Biochemist: The target is the P-type conjugative transfer ATPase TrbB from Pseudomonadota: MNNDEEQSTVKTRAKEKLRRDLGSVIENALADPKTVEIMLNADGRLWQERLGEKMQCIGTMSASRAESVIKTIAGFHGKEITRFKPTLEGELPLDGSRFAGQLPPVVHAPTFAIRKKSSIHLFAG

The starting binder is this nanobody: DVQLVESGGGLVQPGGSLRLSCAASESISSINVMAWYRQGPGEQRELVAVIYLDGSTDYADSVKGRFTISRDNAKNMVYLLMSNLRPEDTAVYYCNRGNLPPWGQGTQVTVSS

Folding the sequences together gives this model.
Amino acid sequence: MNNDEEQSTVKTRAKEKLRRDLGSVIENALADPKTVEIMLNADGRLWQERLGEKMQCIGTMSASRAESVIKTIAGFHGKEITRFKPTLEGELPLDGSRFAGQLPPVVHAPTFAIRKKSSIHLFAG
Amino acid sequence: DVQLVESGGGLVQPGGSLRLSCAASESISSINVMAWYRQGPGEQRELVAVIYLDGSTDYADSVKGRFTISRDNAKNMVYLLMSNLRPEDTAVYYCNRGNLPPWGQGTQVTVSS
């Protein structure tokens, strides 16, 4: 296996780990074509905004799992996120949504936002 | 991780019909969104049709009235019935659970006289 194939395998495993760490609540929200944004607030509550609808609380996520999500995404982009460099912006490796994450001390517990691409076409049922 | 295998593509004349099938390796009974996407030569992958667990569906304007998505949760199958096919429907068609990896290999549909 050459270096390009090994790097592709590592990125595939990182995506699988990220998917598991995000969990089914977020996966279902990402899969919904009407989703505009998914947010984790510092109180551990997850929120979903669907086009034309008010924000809805869709569940919770522990601080340790949220930190794992943020660090896994940072690693995919070759970035370090630590208490001394506590913010991350980049693309979510799964679907290319824009990702923003923050760790203490800039926030009192991990937070993130996932914003779906603005060019996604939406359908009327 | 759910593996998805698309089938049913082929060469068809304009005005013809095809039914695409998607076999999932695991139960889809708890997966809210299943969808078909397509990618034409040199184009970005676009959403074609979506079906939710509650049975509601949505379609791209370009295929509305011609394509029908369905799912059989007991058989772990998703289908796309394509009618009145046009040359612009030529693409590789992918089944997916809402634009999330893993992606299958897809199935080629070619509409040509």

Structural biologist: Every structure here, and every gain, loss or lack of change, is computed rather than measured.

Biochemist: Numbering sequentially along each chain, the binder's Arg97, in CDR3, forms a salt bridge with target Glu27 but lies near the like-charged target Arg19. How does Arg97Ser alter the interaction?

Structural biologist: The predicted interaction is diminished, and no reliable pose emerges. Losing the salt bridge probably costs more than relieving the repulsion gains. The starting design remains our template, the best so far.

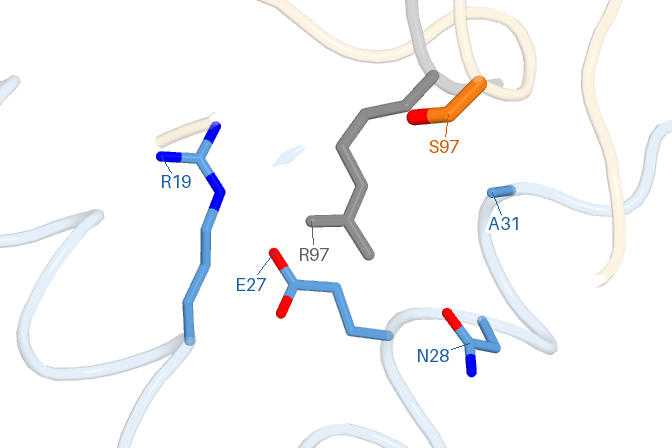
Arg97Ser near target Arg19, Glu27, Asn28 and Ala31, with the old side chain gray, the new one orange and target residues blue. The close-ups each come from a single predicted structure, whose polar contacts are dashed; only those that persist from model to model count as bonds in the text.

Biochemist: The binder's Asn32, in CDR1, grazes target Asn28. In CDR3, its Asn99 grazes target Asp95 and its Leu100 rests against target Glu27. True or false: Asn32Tyr + Asn99Ala + Leu100Met weakens binding.

Structural biologist: False, predicted binding becomes far stronger, and this variant is now the template. The pose shifts: Tyr32 lies against target Asn28, Ala99 makes a backbone-to-backbone hydrogen bond with target Ala31, and Met100 nestles against target Leu30, Ala31 and Asp95. Binder Tyr52 gains a hydrogen bond to target Arg50, and binder Pro101 trades its backbone bond to target Arg19 for contact with target Asp95. Binder Arg97 loses both its salt bridge and its repulsion.

A broad ring and a flexible, nonpolar methionine plausibly fit this surface better, but this variant alone cannot apportion the credit.

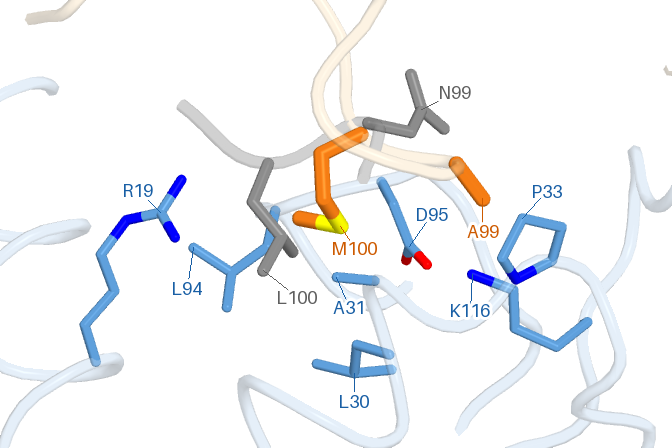
Leu100Met and Asn99Ala near target Leu30, Ala31 and Asp95.

Biochemist: Tyr32Glu + Tyr59Phe + Ala99Val changes the partners of target Asn28 and Ala31, plus a CDR2 tyrosine that brushes target Phe123. Can you tell me whether it damages the interface?

Structural biologist: Yes, modelled binding suffers greatly, with no dependable pose. The lost ring at binder position 32 or a branched valine crowding the backbone bond could be responsible.

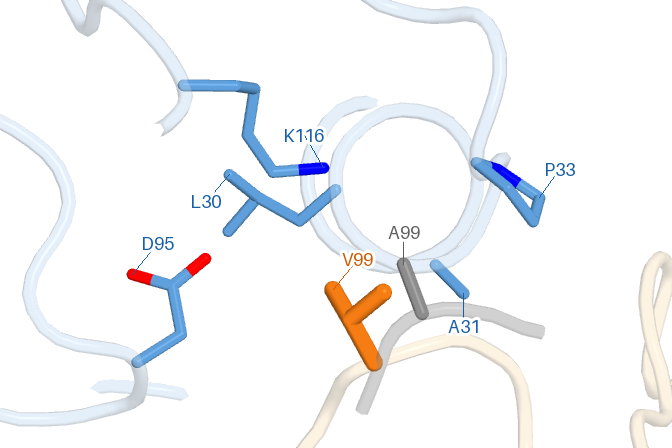
Ala99Val near target Leu30, Ala31 and Pro33.

Biochemist: The binder's Tyr52, in CDR2, hydrogen-bonds to target Asp32 and Arg50 and leans on that aspartate. Does Tyr52Met raise, lower or preserve binding?

Structural biologist: It lowers predicted binding sharply, leaving the binder's placement uncertain. Methionine has neither the hydroxyl nor the flat ring, which likely suit this charged patch.

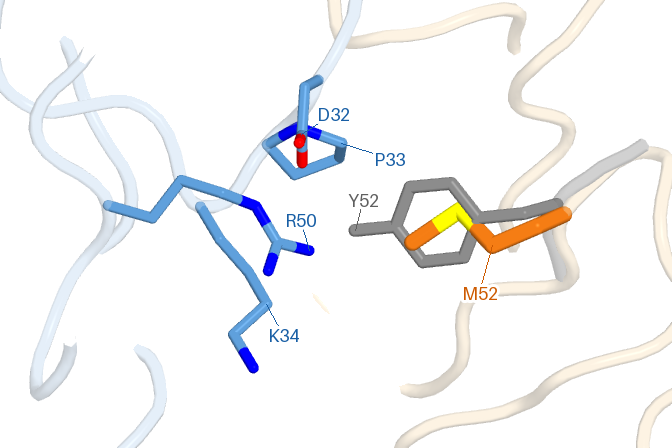
Tyr52Met overlaid on the template's pose, near target Asp32 and Arg50.

Biochemist: The binder's Val33, in CDR1, sits against target Ala31. Explain what Tyr32Glu + Val33Arg + Tyr52Gly does, given that it also replaces the tyrosines facing target Asn28, Asp32 and Arg50.

Structural biologist: It severely impairs computed binding and yields no convincing complex. Two rings vanish while a long, charged arginine replaces a small nonpolar contact, and any of these may contribute.

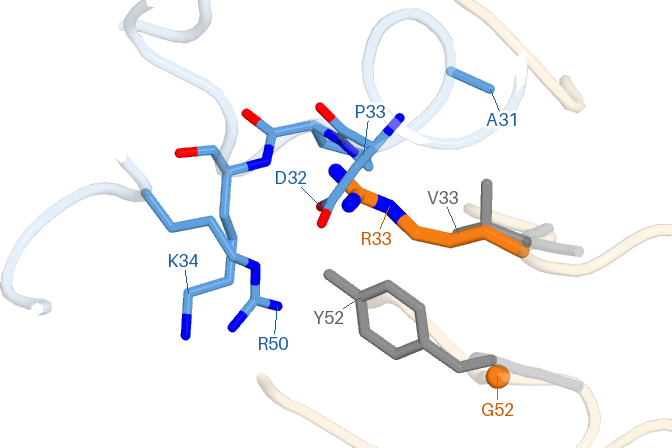
Val33Arg and Tyr52Gly overlaid on the template's pose, near target Ala31, Asp32 and Arg50.

Biochemist: Tyr32Asn restores the original residue opposite target Asn28. Is binding preserved?

Structural biologist: No, it is predicted to fall steeply, with no settled pose. This isolates binder Tyr32 as important to the template, probably because its ring offers a packing surface that asparagine cannot.

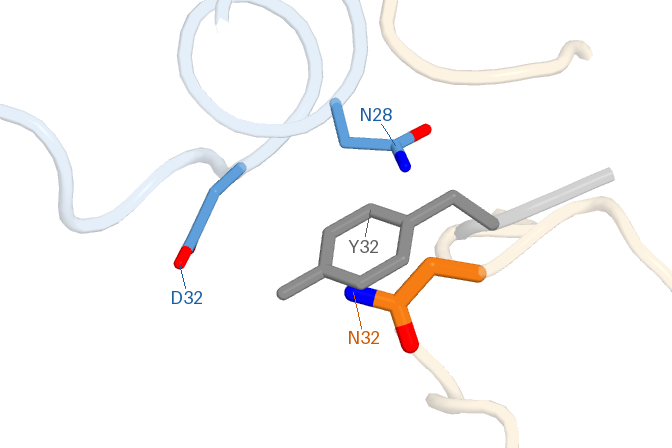
Tyr32Asn near target Asn28 and Asp32.

Biochemist: How does Tyr52Asn, at the position bonded to target Asp32 and Arg50, alter the interaction?

Structural biologist: The modelled interaction is greatly diminished, and the pose is unresolved. Asparagine can form hydrogen bonds, but is presumably too short to reproduce the tyrosine's.

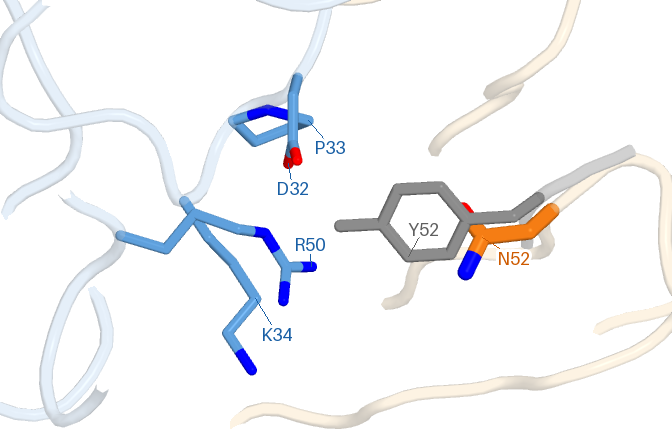
Tyr52Asn overlaid on the template's pose, near target Asp32 and Arg50.

Biochemist: The binder's Gly98, in CDR3, skims target Ala31 and Pro33, while its Tyr32 and Tyr59 face target Asn28 and Phe123. True or false: Tyr32Trp + Tyr59Asn + Gly98Leu weakens binding.

Structural biologist: True, predicted binding is far weaker, with no trustworthy placement. Tryptophan may be too large, or leucine may crowd the loop, but the effects cannot be separated.

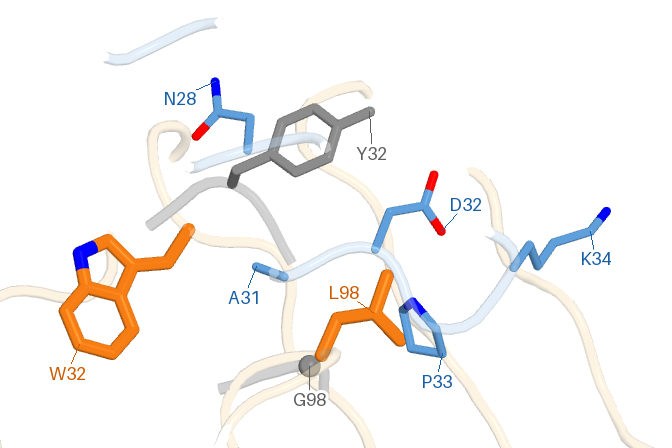
Tyr32Trp and Gly98Leu overlaid on the template's pose, near target Asn28, Ala31 and Pro33.

Biochemist: Tyr32His + Tyr52Arg + Met100Phe changes both closely engaged tyrosines and the methionine against target Leu30, Ala31 and Asp95. Does it damage the interface?

Structural biologist: Yes, binding is expected to suffer badly, and no clear pose appears. Among several possible causes, the new arginine could repel target Arg50.

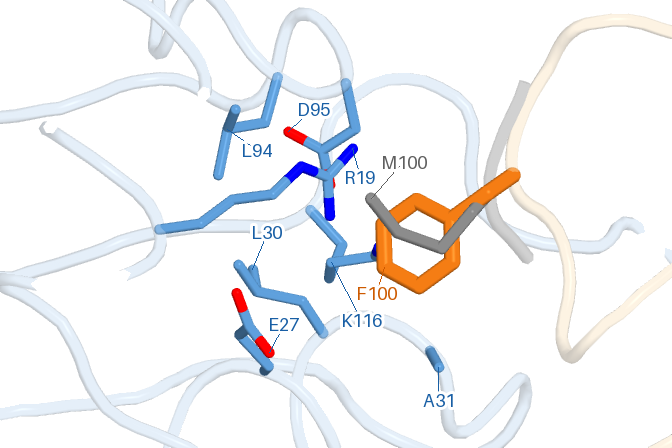
Met100Phe overlaid on the template's pose, near target Leu30, Ala31 and Asp95.

Biochemist: The binder's Asp58, in CDR2, forms a salt bridge with target Lys34 and contacts target Phe123, whereas its Tyr59 and Gly98 touch the target only lightly. Does Asp58Leu + Tyr59Val + Gly98Ser raise, lower or preserve binding?

Structural biologist: It lowers computed binding. In a shifted pose, Leu58 meets target Lys34, Leu122, Phe123 and Ala124, Val59 bonds backbone to backbone with target Phe123, and Ser98 grazes target Ala31. However, the binder loses its hydrogen bonds from Tyr52 to target Arg50 and from Ala99 to target Ala31, and its Met100 leaves target Leu30. The new contacts apparently do not repay those losses.

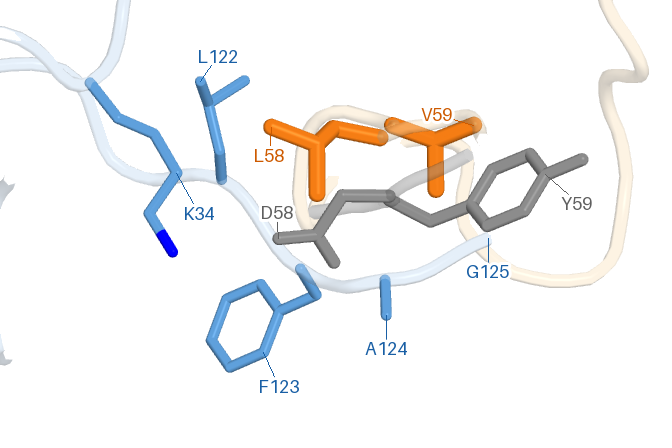
Asp58Leu and Tyr59Val near target Lys34, Leu122, Phe123 and Ala124.

Biochemist: Tyr32Leu + Gly98Leu + Ala99Gly changes residues facing target Asn28, Ala31 and Pro33. What does it do to binding?

Structural biologist: It heavily impairs predicted binding. The binder adopts a different pose, with Leu32 against target Met39, Trp47 and Met55. Leu98 makes packing contact and a backbone hydrogen bond with target Gln102, and Gly99 skims target Glu89 and Ala100. The move suggests that the altered loops no longer suit the earlier site.

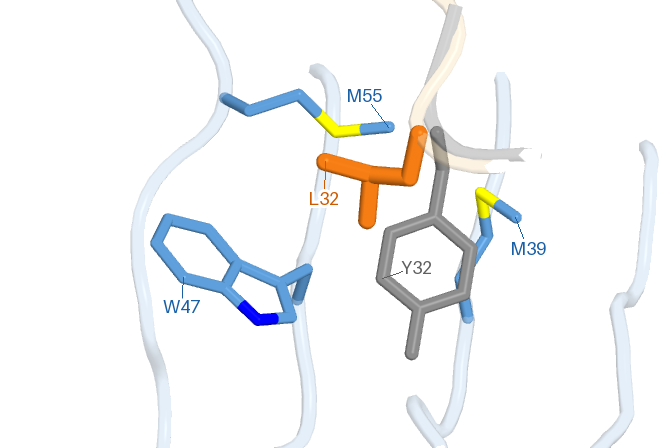
Tyr32Leu near target Met39, Trp47 and Met55, with the template overlaid on the variant's pose.

Biochemist: The binder's Val50, in CDR2, rests on target Pro33, its Arg97 only brushes target Ala31, and its Tyr32 meets target Asn28. Is binding preserved in Tyr32Phe + Val50Ile + Arg97Glu?

Structural biologist: No, modelled binding is much reduced, without a credible pose. The charge reversal is chemically the biggest change, but the missing hydroxyl or bulkier isoleucine could matter too.

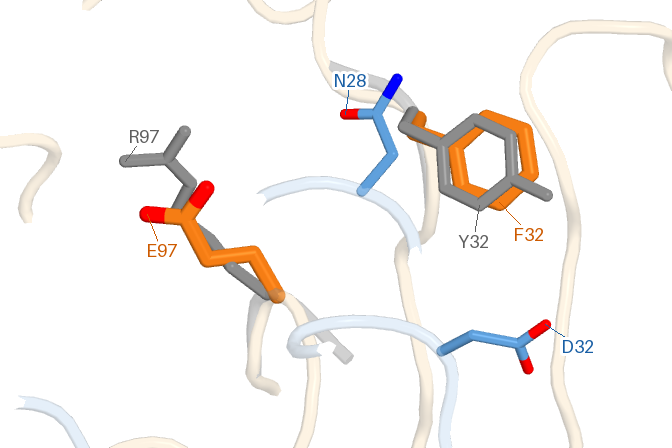
Tyr32Phe and Arg97Glu overlaid on the template's pose, near target Asn28 and Asp32.

Biochemist: The binder's Ala99 holds target Ala31 through its backbone. How does Ala99Phe alter the interaction?

Structural biologist: The predicted interaction is strongly diminished. Phe99 finds no lasting contact and the pose shifts, separating binder Met100 from target Leu30 and Ala31 and breaking binder Tyr52's bond to target Arg50. A small side chain probably lets the backbones approach each other.

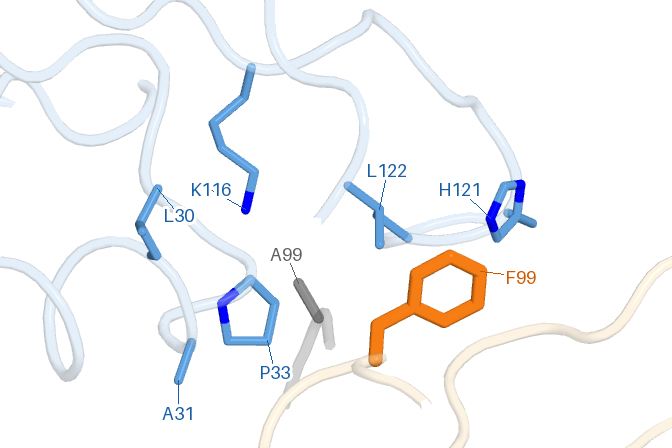
Ala99Phe near target Leu30, Ala31 and Pro33.

Biochemist: Arg97Lys replaces the arginine that brushes target Ala31. True or false: it weakens binding.

Structural biologist: False, computed binding becomes stronger, and this variant becomes the template. Lysine keeps the positive charge and the same faint contact, so the contacts do not explain the gain.

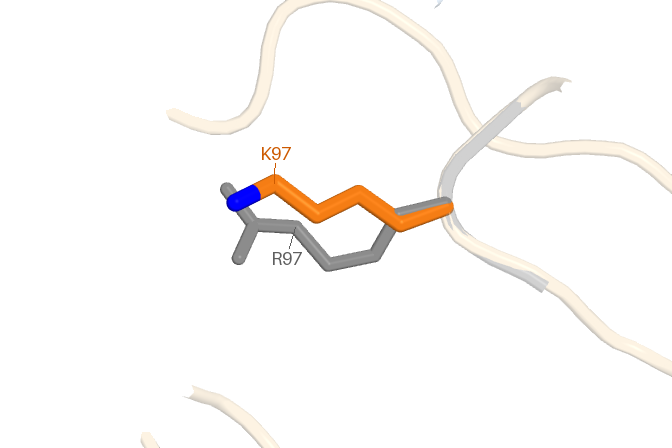
Arg97Lys, with no target residue close enough to be drawn.

Biochemist: In this template, binder Met100 contacts target Leu30, Ala31, Leu94 and Asp95, while binder Tyr32 and Asp58 still pair with target Asn28 and Lys34. Does Tyr32Asn + Asp58Gly + Met100Tyr damage the interface?

Structural biologist: Yes, predicted binding suffers severely, and the binder cannot be placed reliably. Tyr32Asn is harmful alone in the previous template, and removing the salt bridge and the flexible methionine may compound that.

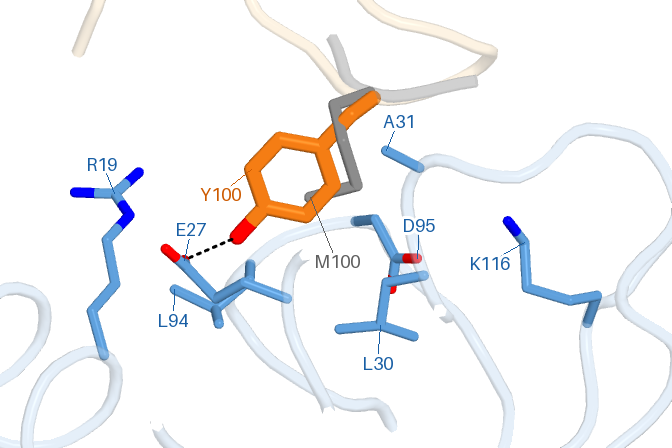
Met100Tyr near target Leu30, Ala31, Leu94 and Asp95.

Biochemist: The binder's Asp54, in CDR2, has no consistent target contact. Does Asp54Ser raise, lower or preserve binding?

Structural biologist: It essentially preserves modelled binding, probably because serine also leaves the target unengaged. The template keeps its aspartate.

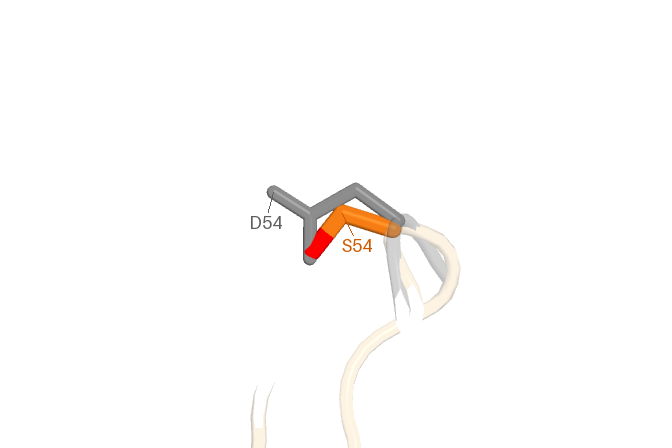
Asp54Ser, with no target residue close enough to be drawn.

Biochemist: Val33Ser + Tyr52His + Gly98Ile changes residues facing target Ala31, Asp32, Pro33 and Arg50. Explain its effect.

Structural biologist: It greatly impairs predicted binding and leaves no well-defined pose. Serine offers less nonpolar surface, histidine has less reach than tyrosine, and isoleucine adds bulk, so each is a plausible cause.

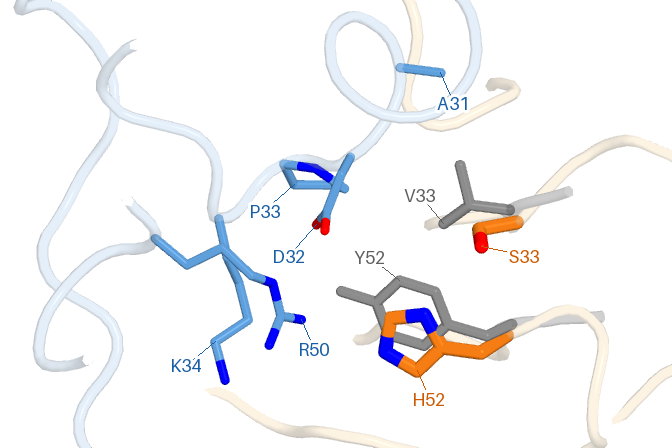
Tyr52His and Val33Ser overlaid on the template's pose, near target Ala31, Asp32 and Arg50.

Biochemist: Met100Phe changes only the side chain against target Leu30, Ala31, Leu94 and Asp95. Is binding preserved?

Structural biologist: No, computed binding drops sharply. Phe100 still meets target Leu30, Ala31 and Asp95, but not Leu94. Binder Ala99 loses its backbone bond, and binder Pro101 leaves target Asp95. The rigid ring likely displaces the loop where methionine can bend to fit.

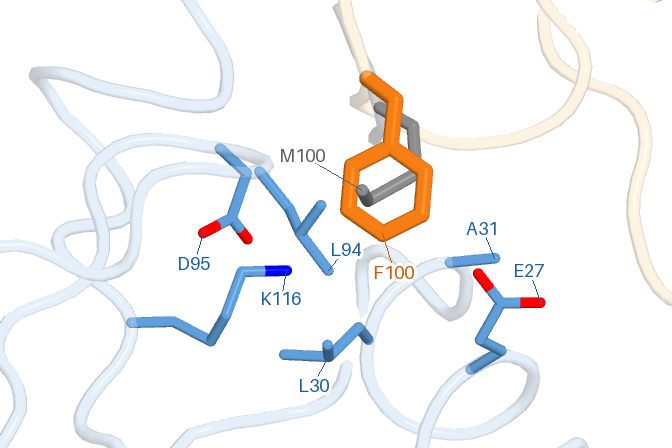
Met100Phe near target Leu30, Ala31, Leu94 and Asp95.

Biochemist: Which design is best overall?

Structural biologist: The one carrying Asn32Tyr + Arg97Lys + Asn99Ala + Leu100Met. It is predicted to bind far better than the starting design, with moderate confidence in its interface. Its sequence is: DVQLVESGGGLVQPGGSLRLSCAASESISSIYVMAWYRQGPGEQRELVAVIYLDGSTDYADSVKGRFTISRDNAKNMVYLLMSNLRPEDTAVYYCNKGAMPPWGQGTQVTVSS

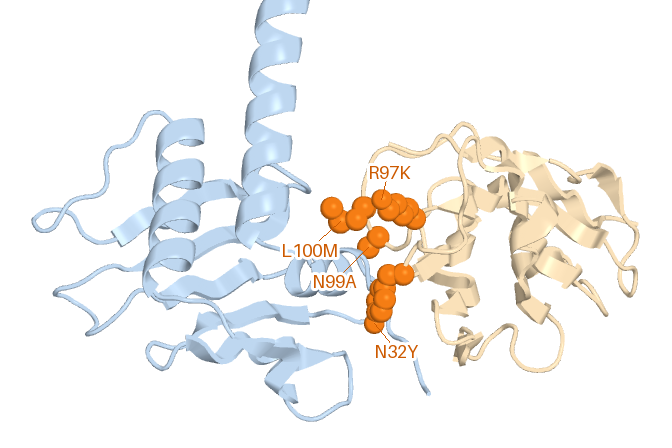
The final complex, with the target pale blue, the binder pale orange and side chains that differ from the start as orange spheres.

Biochemist: What does this target want from a binder?

Structural biologist: The predictions favor tyrosine at binder position 32 to cover target Asn28, and another at 52 to hydrogen-bond with target Asp32 and Arg50. In CDR3, they favor a small Ala99 whose backbone pairs with target Ala31, and a flexible, nonpolar Met100 against target Leu30, Ala31, Leu94 and Asp95. Single replacements support all four, as well as lysine over arginine at binder position 97.

The supporting contacts are not tested individually. They join binder Val33 to target Ala31, binder Val50 to target Pro33, binder Asp58 to target Lys34, and binder Pro101 to target Asp95. From the binder's framework, Glu46 meets target His121, and Leu47 meets target Pro33 and Phe123.

Binder position 54 tolerates serine. The predictions argue against giving up either key tyrosine, putting bulky rings at 99 or 100, or gaining contacts around target Phe123 at the expense of those with target Leu30, Ala31 and Arg50.